# A nanobody against a Halorhabdus universal stress protein

The target is a universal stress protein from Halorhabdus.

Target sequence: MQVLVGVGGTERSFGALEGALERARQAGDEVAVAVFDDPSATLTREQVRDRISTILEEYDRDVKLQDIDGDPGSQLVQVAENGEFDQLVLGDGNRTPMGKIQLDSIAQFVLFNSHVTVKLVR

Starting nanobody, numbered sequentially along its chain: QVQLQESGGGLVQAGGSLRLSCKASGITVSTNLMTWYRQAPGKERELVALITGRGQIITVDSVKGRFTISRDNVQNTVYLEMNNLKPEDTAVYYCNAITRPNGAQYWGQGTQVTVSS

Predicted structure:
């Protein structure tokens, strides 16, 4: 299975990458990483790439890394569909309990628009 | 006026089944993002299952294989079929809709599910 993991710099997105790498080790998936700027994260793109490199060194170094620019939701969908990935994996942040709970705006866009199967890691 | 009306909750023994319904008006369930959430006493509201306009289903691991989300586009209703219920499933279950283009969010009032041991 070809799996694209979107990493934007939230702790949930790094956790999603770690989970995908662990599953790939067990199931033989091929994993690729798309790096994007997540407005809800505080890390710079460089810091995100550094953190990803550290995670990859701990797992499997055959993972392809792709930087994406522009609107994260549309670019993630486009990369996943054009690359013929079987699955697009995203981290999903916590929301407050009462009344105004939302999925992340990037996750909403991806869920509305992707023909590739989406997995949300909580 | 968007409204979501849940029904089908109740008291059930462990191992039992319930089917929750969410009747929507003012939006179409087949073109919007429909999600079931639940909130147990003293806990944060958590996502349980969702169905996209295209029909993709995402179900959280804790209920996978036991809970099934579906929809009836003619009745404009989303369902949550809950099987093999456990006391840990006790919660208020909420129907949620997120609509295009602005991601406006709508909630039902919730329906109580109580699973006795």
């Amino acid at each position: 299975m070809q799996v694209l993991v979107g990493v934007g710099g939230t702790e949930r997105s790094f956790g999603a990458l770690e989970g995908a790498l662990e599953r790939a080790r067990q199931a033989g998936d091929e994993v690729a990483v798309a790096v994007f700027d997540d407005p809800s994260a505080t890390l710079t793109r460089e810091q995100v790439r550094d953190r990803i490199s550290t995670i990859l060194e701990e797992y499997d170094r055959d993972v392809k890394l792709q930087d994406i620019d522009g609107d994260p939701g549309s670019q993630l969908v486009q990369v996943a569909e054009n690359g013929e990935f079987d699955q697009l994996v995203l981290g999903d942040g916590n929301r407050t309990p009462m009344g105004k709970i939302q999925l992340d705006s990037i996750a909403q866009f991806v869920l509305f628009n992707s023909h590739v199967t989406v997995k949300l890691v909580r | 006026q968007v409204q979501l009306q849940e029904s089908g909750g109740g008291l059930v023994q462990a191992g039992g089944s319930l089917r929750l319904s969410c009747k929507a008006s003012g939006i179409t369930v087949s073109t919007n993002l429909m999600t079931w959430y639940r909130q147990a006493p003293g806990k944060e509201r958590e996502l349980v299952a969702l169905i996209t306009g295209r029909g993709q289903i995402i179900t959280v691991d804790s209920v996978k294989g036991r809970f099934t989300i579906s929809r009836d586009n003619v009745q404009n209703t989303v369902y949550l079929e809950m099987n093999n219920l456990k006391p840990e499933d006790t919660a208020v279950y909420y129907c949620n809709a997120i609509t295009r283009p602005n991601g406006a969010q709508y909630w039902g009032q919730g329906t109580q599910v109580t699973v006795s041991s």

All structures and binding outcomes here are computed predictions, not measurements.

## CDR2 and its CDR1 neighbour

In the binder's CDR2, Thr52 rests against the target's Leu111, and Ile58 against its Val118 and Leu120. Is complex formation predicted to be favoured or disfavoured by T52L with I58V?

Result: Strongly disfavoured. The variant has no reliable modelled pose. Leucine may crowd position 52, or valine may fall short of the target's strand, but the two effects cannot be separated.

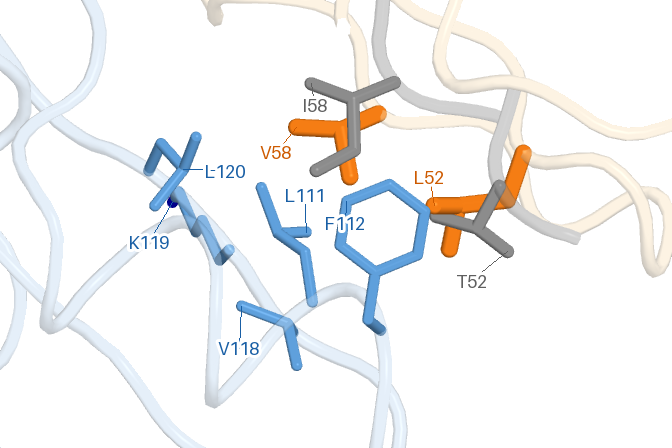
T52L and I58V near target Leu111, Val118 and Leu120, with old side chains gray, new ones orange and target residues blue. Each close-up shows one of several predicted models, with close polar atoms joined by dashes; some don't hold up in repeat predictions, and the text doesn't count them.

The binder's Ile57, also in CDR2, has no steady contact with the target. Does I57L improve predicted binding?

Result: No, predicted binding is worse, and the docking becomes uncertain. Contacts do not explain this, though isoleucine's branching close to the backbone may help hold CDR2 in shape.

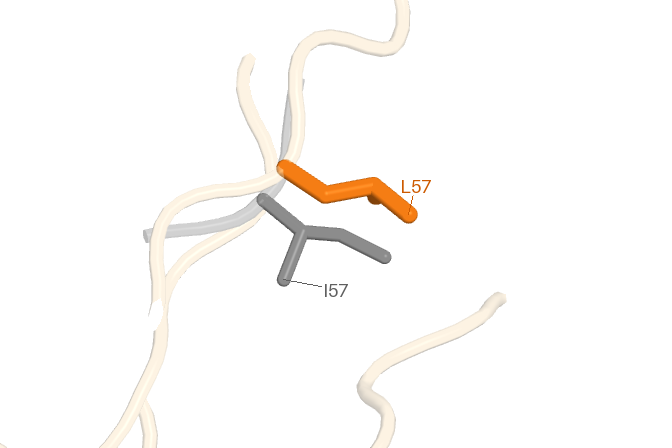
I57L, with no target residue close enough to draw.

The binder's Leu33, in CDR1, lies against target Phe112. Its Gln56, in CDR2, touches target Thr117 and Val118 and hydrogen bonds to the Val118 backbone. Do L33S and Q56P hurt predicted binding?

Result: Yes, badly, and no convincing pose emerges. Serine gives up hydrophobic surface, while proline restricts the backbone and cannot donate a hydrogen bond. Either could be responsible.

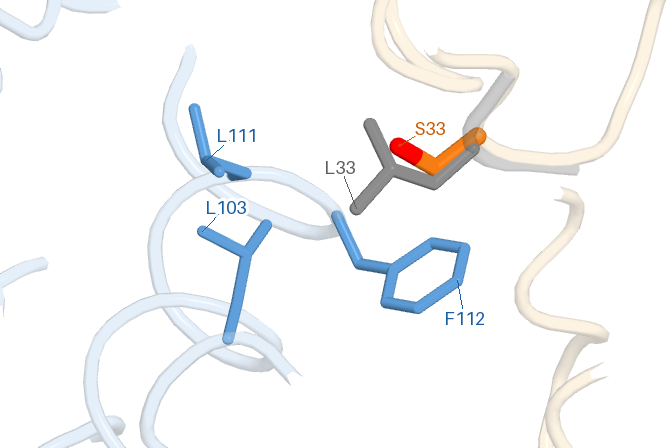
L33S overlaid on the starting pose, near target Leu103, Leu111 and Phe112.

## CDR3 and the hydrophobic patch

In the binder's CDR3, Thr99 only grazes target Phe112, and Gln105 leans on target Gln102. Is T99L with Q105N expected to be favourable or unfavourable for binding?

Result: Favourable, so this variant replaces the starting design as the current lead. Leu99 still only grazes Phe112, but Asn105 hydrogen bonds to Gln102. Binder Leu50 and Pro101 gain contacts with target Leu103 and Phe109, while binder Arg100 stops resting on Phe112. Binder Arg54 trades a hydrogen bond to the target's Ser114 backbone for one to His115. The pair may seat the loops better, though neither substitution can take the credit alone.

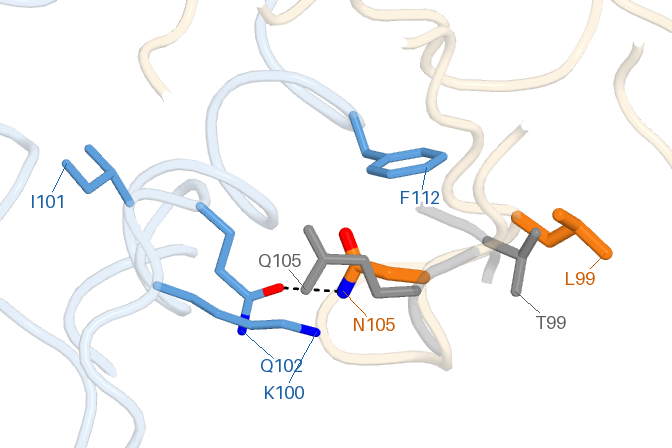
Q105N and T99L near target Gln102 and Phe112.

The binder's Leu50, in CDR2, now spans target Leu103 and Leu111. Is the L50I variant predicted to bind worse than the current lead?

Result: Yes, it is worse. Ile50 keeps Leu103 but loses Leu111, which binder Leu33 picks up, and binder Pro101 leaves target Phe109 and Phe112. Leucine and isoleucine are the same size, so the position of the branch probably matters here.

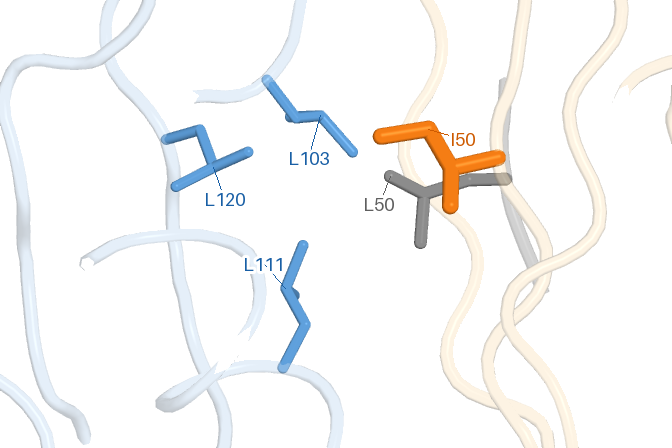
L50I near target Leu103, Leu111 and Leu120.

Two of the binder's CDR3 residues meet a target helix: Ile98 at Gln108 and Phe112, and Pro101 at Phe109 and Phe112. Do the predictions favour or disfavour complex formation with I98V and P101Y?

Result: They disfavour it. Val98 keeps both partners, but Tyr101 finds no steady contact, and binder Asn102 leaves target Ser105. New hydrogen bonds from binder Arg100 to target Asn113 and the Phe112 backbone do not make up the difference. Losing proline's compact ring is a plausible cause, although the smaller valine may contribute.

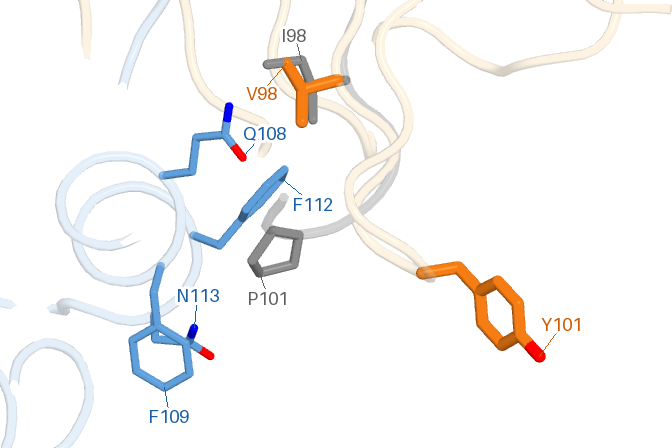
I98V and P101Y near target Gln108, Phe109 and Phe112.

Back in CDR1, the binder's Asn32 makes no lasting contact with the target. Does N32A raise predicted binding?

Result: Yes, it goes up, and the current lead now carries N32A alongside T99L and Q105N. Ala32 makes no steady contact either, so the contacts offer no explanation. A small side chain might help the loop position neighbouring Leu33.

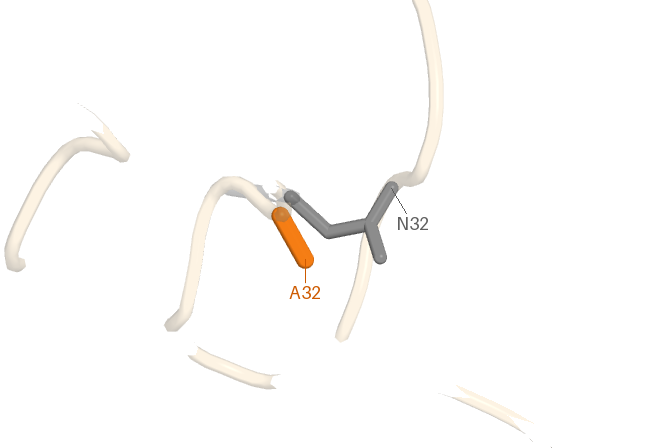
N32A, with no target residue within drawing range.

## Around the target's Phe112 and His115

The binder's Arg54, in CDR2, lies against target His115 and hydrogen bonds to it and to the Phe112 backbone. Binder Arg100 just brushes target Gln108 and Phe112. Do R54E and R100L harm predicted binding?

Result: Yes, severely, leaving no trustworthy pose. The pair removes two positive charges and adds a negative one, which may suit this acidic target poorly. Glutamate also cannot donate hydrogen bonds as arginine does.

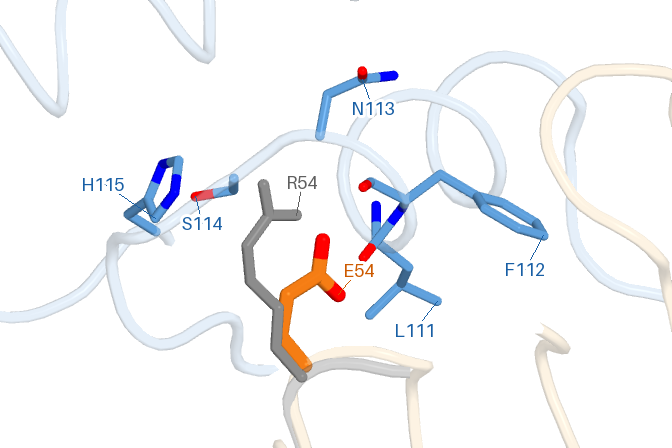
R54E overlaid on the earlier pose, near target Phe112, Ser114 and His115.

Binder Gln56 still holds the target's strand at Thr117 and Val118, and binder Ile98 meets Gln108 and Phe112. Is Q56K with I98F favourable or unfavourable for predicted binding?

Result: Very unfavourable, and the binder cannot be placed with confidence. Lysine lacks glutamine's amide, which can both donate and accept hydrogen bonds, and phenylalanine may be too bulky against the helix. Either change could account for the loss.

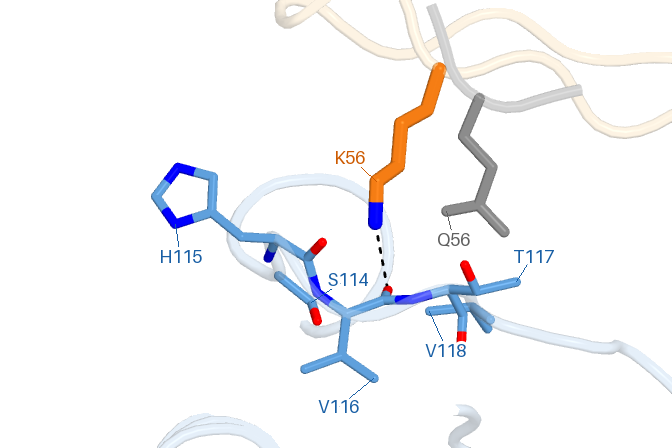
Q56K near target Val116, Thr117 and Val118.

Neither the binder's Gly53, in CDR2, nor its Ala104, in CDR3, touches the target consistently. Is a variant with G53P and A104V predicted to bind worse than the current lead?

Result: No, it is better, and both substitutions are carried forward in the current lead. Pro53 settles against target Phe112, Val104 makes no steady contact, and binder Glu44 loses touch with target Gly99. Proline plausibly adds hydrophobic surface while stiffening CDR2, but an indirect benefit from valine remains possible.

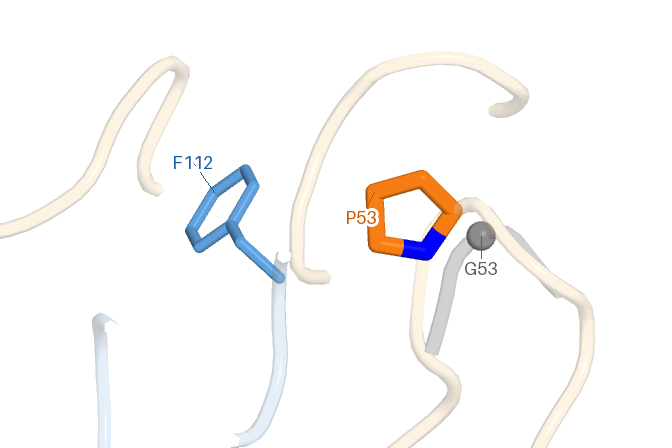
G53P beside target Phe112.

Binder Arg54 sits against target His115 and hydrogen bonds to it, while binder Leu99 skims Phe112. Is the modelled complex favoured or disfavoured by R54G with L99I?

Result: Disfavoured. Gly54 has no steady contact and Ile99 remains marginal, although binder Gln56 gains a hydrogen bond to the target's Val116 backbone. The lost hold on His115 is the most visible cost, and glycine may also loosen the loop.

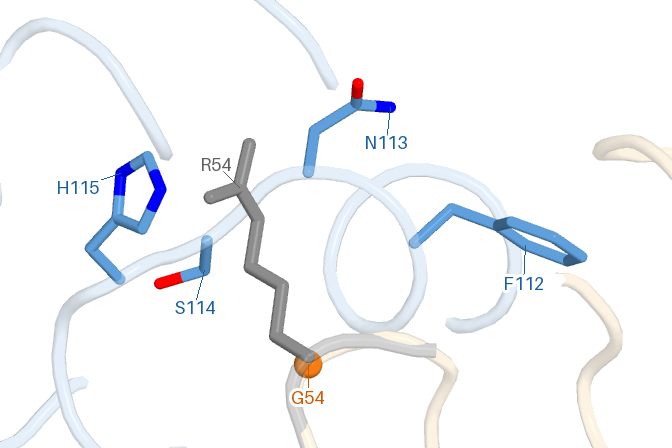
R54G near target Phe112, Ser114 and His115.

In the current lead, binder Leu33 reaches target Leu103, Leu111 and Phe112, and binder Pro101 covers Phe109 and Phe112. Do L33I and P101I strengthen predicted binding?

Result: No, they weaken it. Ile33 misses Leu103, Ile101 has no stable partner, and binder Asn102 again leaves target Ser105. Binder Glu46 gains a salt bridge to target Arg122, but the additions apparently fail to offset the poorer hydrophobic fit.

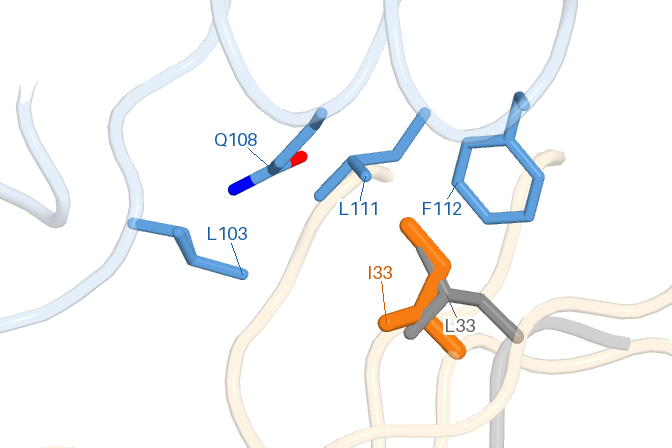
L33I near target Leu103, Leu111 and Phe112.

The next substitutions return to binder Arg54, bonded to target His115, and binder Leu99, at the edge of Phe112. Do R54K and L99Y hurt predicted binding?

Result: Yes, they do. Lys54 keeps a hydrogen bond to His115 and touches target Asn113 and Ser114 too. Tyr99 gains no real contact, and binder Tyr37 loses target Gln102. The contacts give no clear cause: arginine's flat tip may suit histidine better, or tyrosine may disturb CDR3.

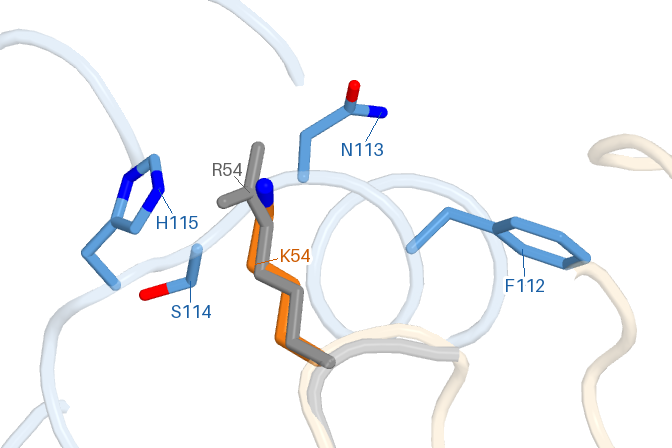
R54K near target Asn113, Ser114 and His115.

## Loops facing the helix and strand

The binder's Ile58 bridges target Val118 and Leu120, while its Gly103, in CDR3, lightly touches target Gln108. Is I58L with G103A expected to be favourable or unfavourable for binding?

Result: Unfavourable. Leu58 keeps only Leu120, and Ala103 makes no more of Gln108 than glycine does. Isoleucine's shape seems to fit the strand better, though the added methyl group could also strain CDR3.

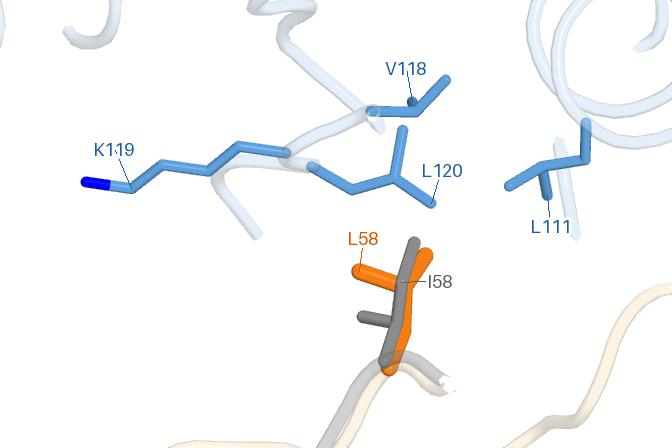
I58L near target Val118 and Leu120.

Binder Ile98 rests on target Gln108 and Phe112, with binder Gly103 at the fringe of Gln108. Is the variant with I98V and G103N predicted to bind worse than the current lead?

Result: Yes, far worse. Val98 keeps its partners and Asn103 presses on Gln108, but binder Gln56 loses its packing against target Thr117 and Val118. Binder Leu50 leaves target Leu103, and binder Arg45 approaches the like-charged target Lys100. A side chain at position 103 may nudge the whole binder out of alignment, though valine's share is unknown.

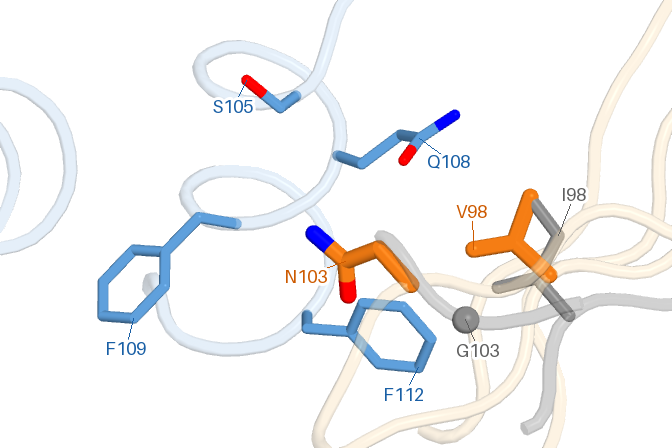
I98V and G103N near target Ser105, Gln108 and Phe112.

Binder Leu99 has only a glancing contact with target Phe112, whereas binder Pro101 lies on both Phe109 and Phe112. Is complex formation predicted to be favoured or disfavoured by L99F with P101Y?

Result: Heavily disfavoured. Phe99 stays peripheral and Tyr101 has no steady contact. Binder Asn102 loses both target Ser105 and its backbone hydrogen bond to Gln108. The two aromatic rings probably reshape CDR3 instead of stacking on the target's phenylalanines.

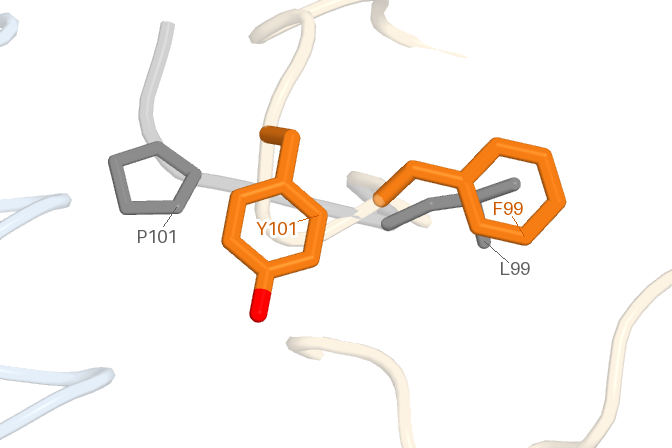
P101Y and L99F, with the old binder overlaid on the new pose and no target residue near enough to draw.

Binder Leu33 sits among target Leu103, Leu111 and Phe112. Does L33I on its own improve predicted binding?

Result: No, it lowers it. Ile33 again misses Leu103, while binder Leu50 loses target Leu111 and binder Ile58 loses target Val118. This substitution is enough to do harm by itself, probably because leucine's branch, farther from the backbone, fills the patch better.

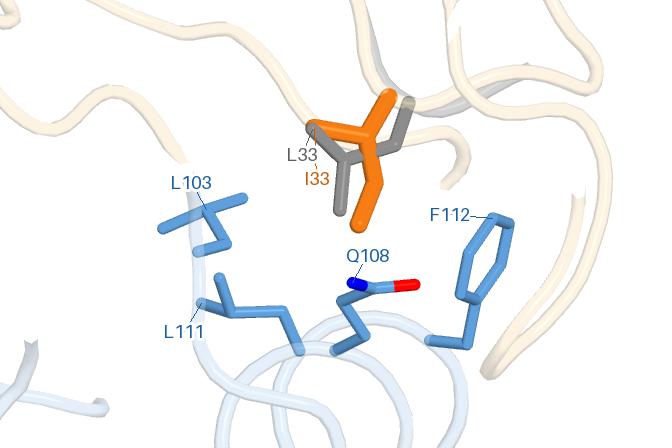
L33I near target Leu103, Gln108, Leu111 and Phe112.

The binder's Ile57 has no regular target partner, while its Pro101 touches Phe109 and Phe112. Do I57E and P101I harm predicted binding?

Result: Yes, they do. Neither new side chain makes a steady contact, and binder Ile58 loses target Leu120. As in every variant that replaces Pro101, binder Arg100 bonds to the target's Phe112 backbone and binder Asn102 leaves Ser105. That pattern suggests proline sets the loop's shape, although it is never changed alone.

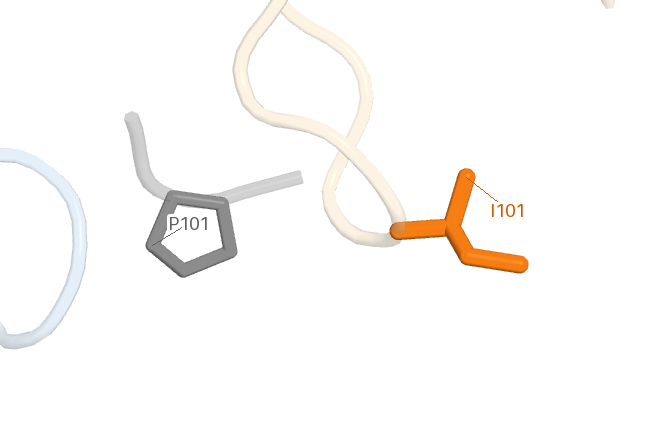
P101I, with the old binder overlaid on the new pose and no target residue in range.

## What this target wants from a binder

The best design carries N32A, G53P, T99L, A104V and Q105N. It is predicted to bind far better than the starting nanobody, with a confidently modelled interface.

Final sequence: QVQLQESGGGLVQAGGSLRLSCKASGITVSTALMTWYRQAPGKERELVALITPRGQIITVDSVKGRFTISRDNVQNTVYLEMNNLKPEDTAVYYCNAILRPNGVNYWGQGTQVTVSS

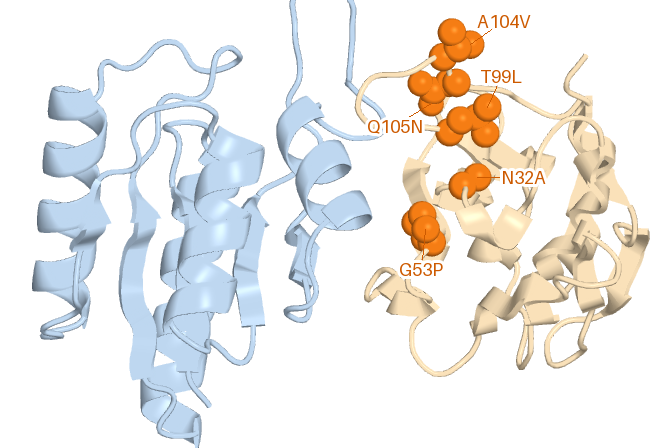
The final complex, with the target pale blue, the binder pale orange and side chains that differ from the start as orange spheres.

The predictions favour closely fitted hydrophobic side chains over the target's Leu103, Phe109, Leu111 and Phe112. Binder Leu33 and Leu50 cover the two leucines, with Thr52 alongside, and isoleucine does worse at both 33 and 50. Pro53, Ile98 and Pro101 gather around Phe112, and Ile58 extends the contact to Val118 and Leu120.

Polar contacts border this patch. The favoured arrangement has binder Arg54 at target His115, Gln56 at the Val118 backbone, Asn102 bonded to Gln108, and framework Glu44 in a salt bridge with Arg95. Away from direct contact, the models prefer alanine to asparagine at binder position 32 and isoleucine to leucine at 57.

The predictions argue against replacing the binder's Arg54, Gln56, Ile58, Pro101 or Gly103, or putting aromatic rings at 98 and 99, although that evidence comes from paired substitutions. Above all, they favour preserving side-chain and loop shape, since a new contact often comes at the cost of existing ones.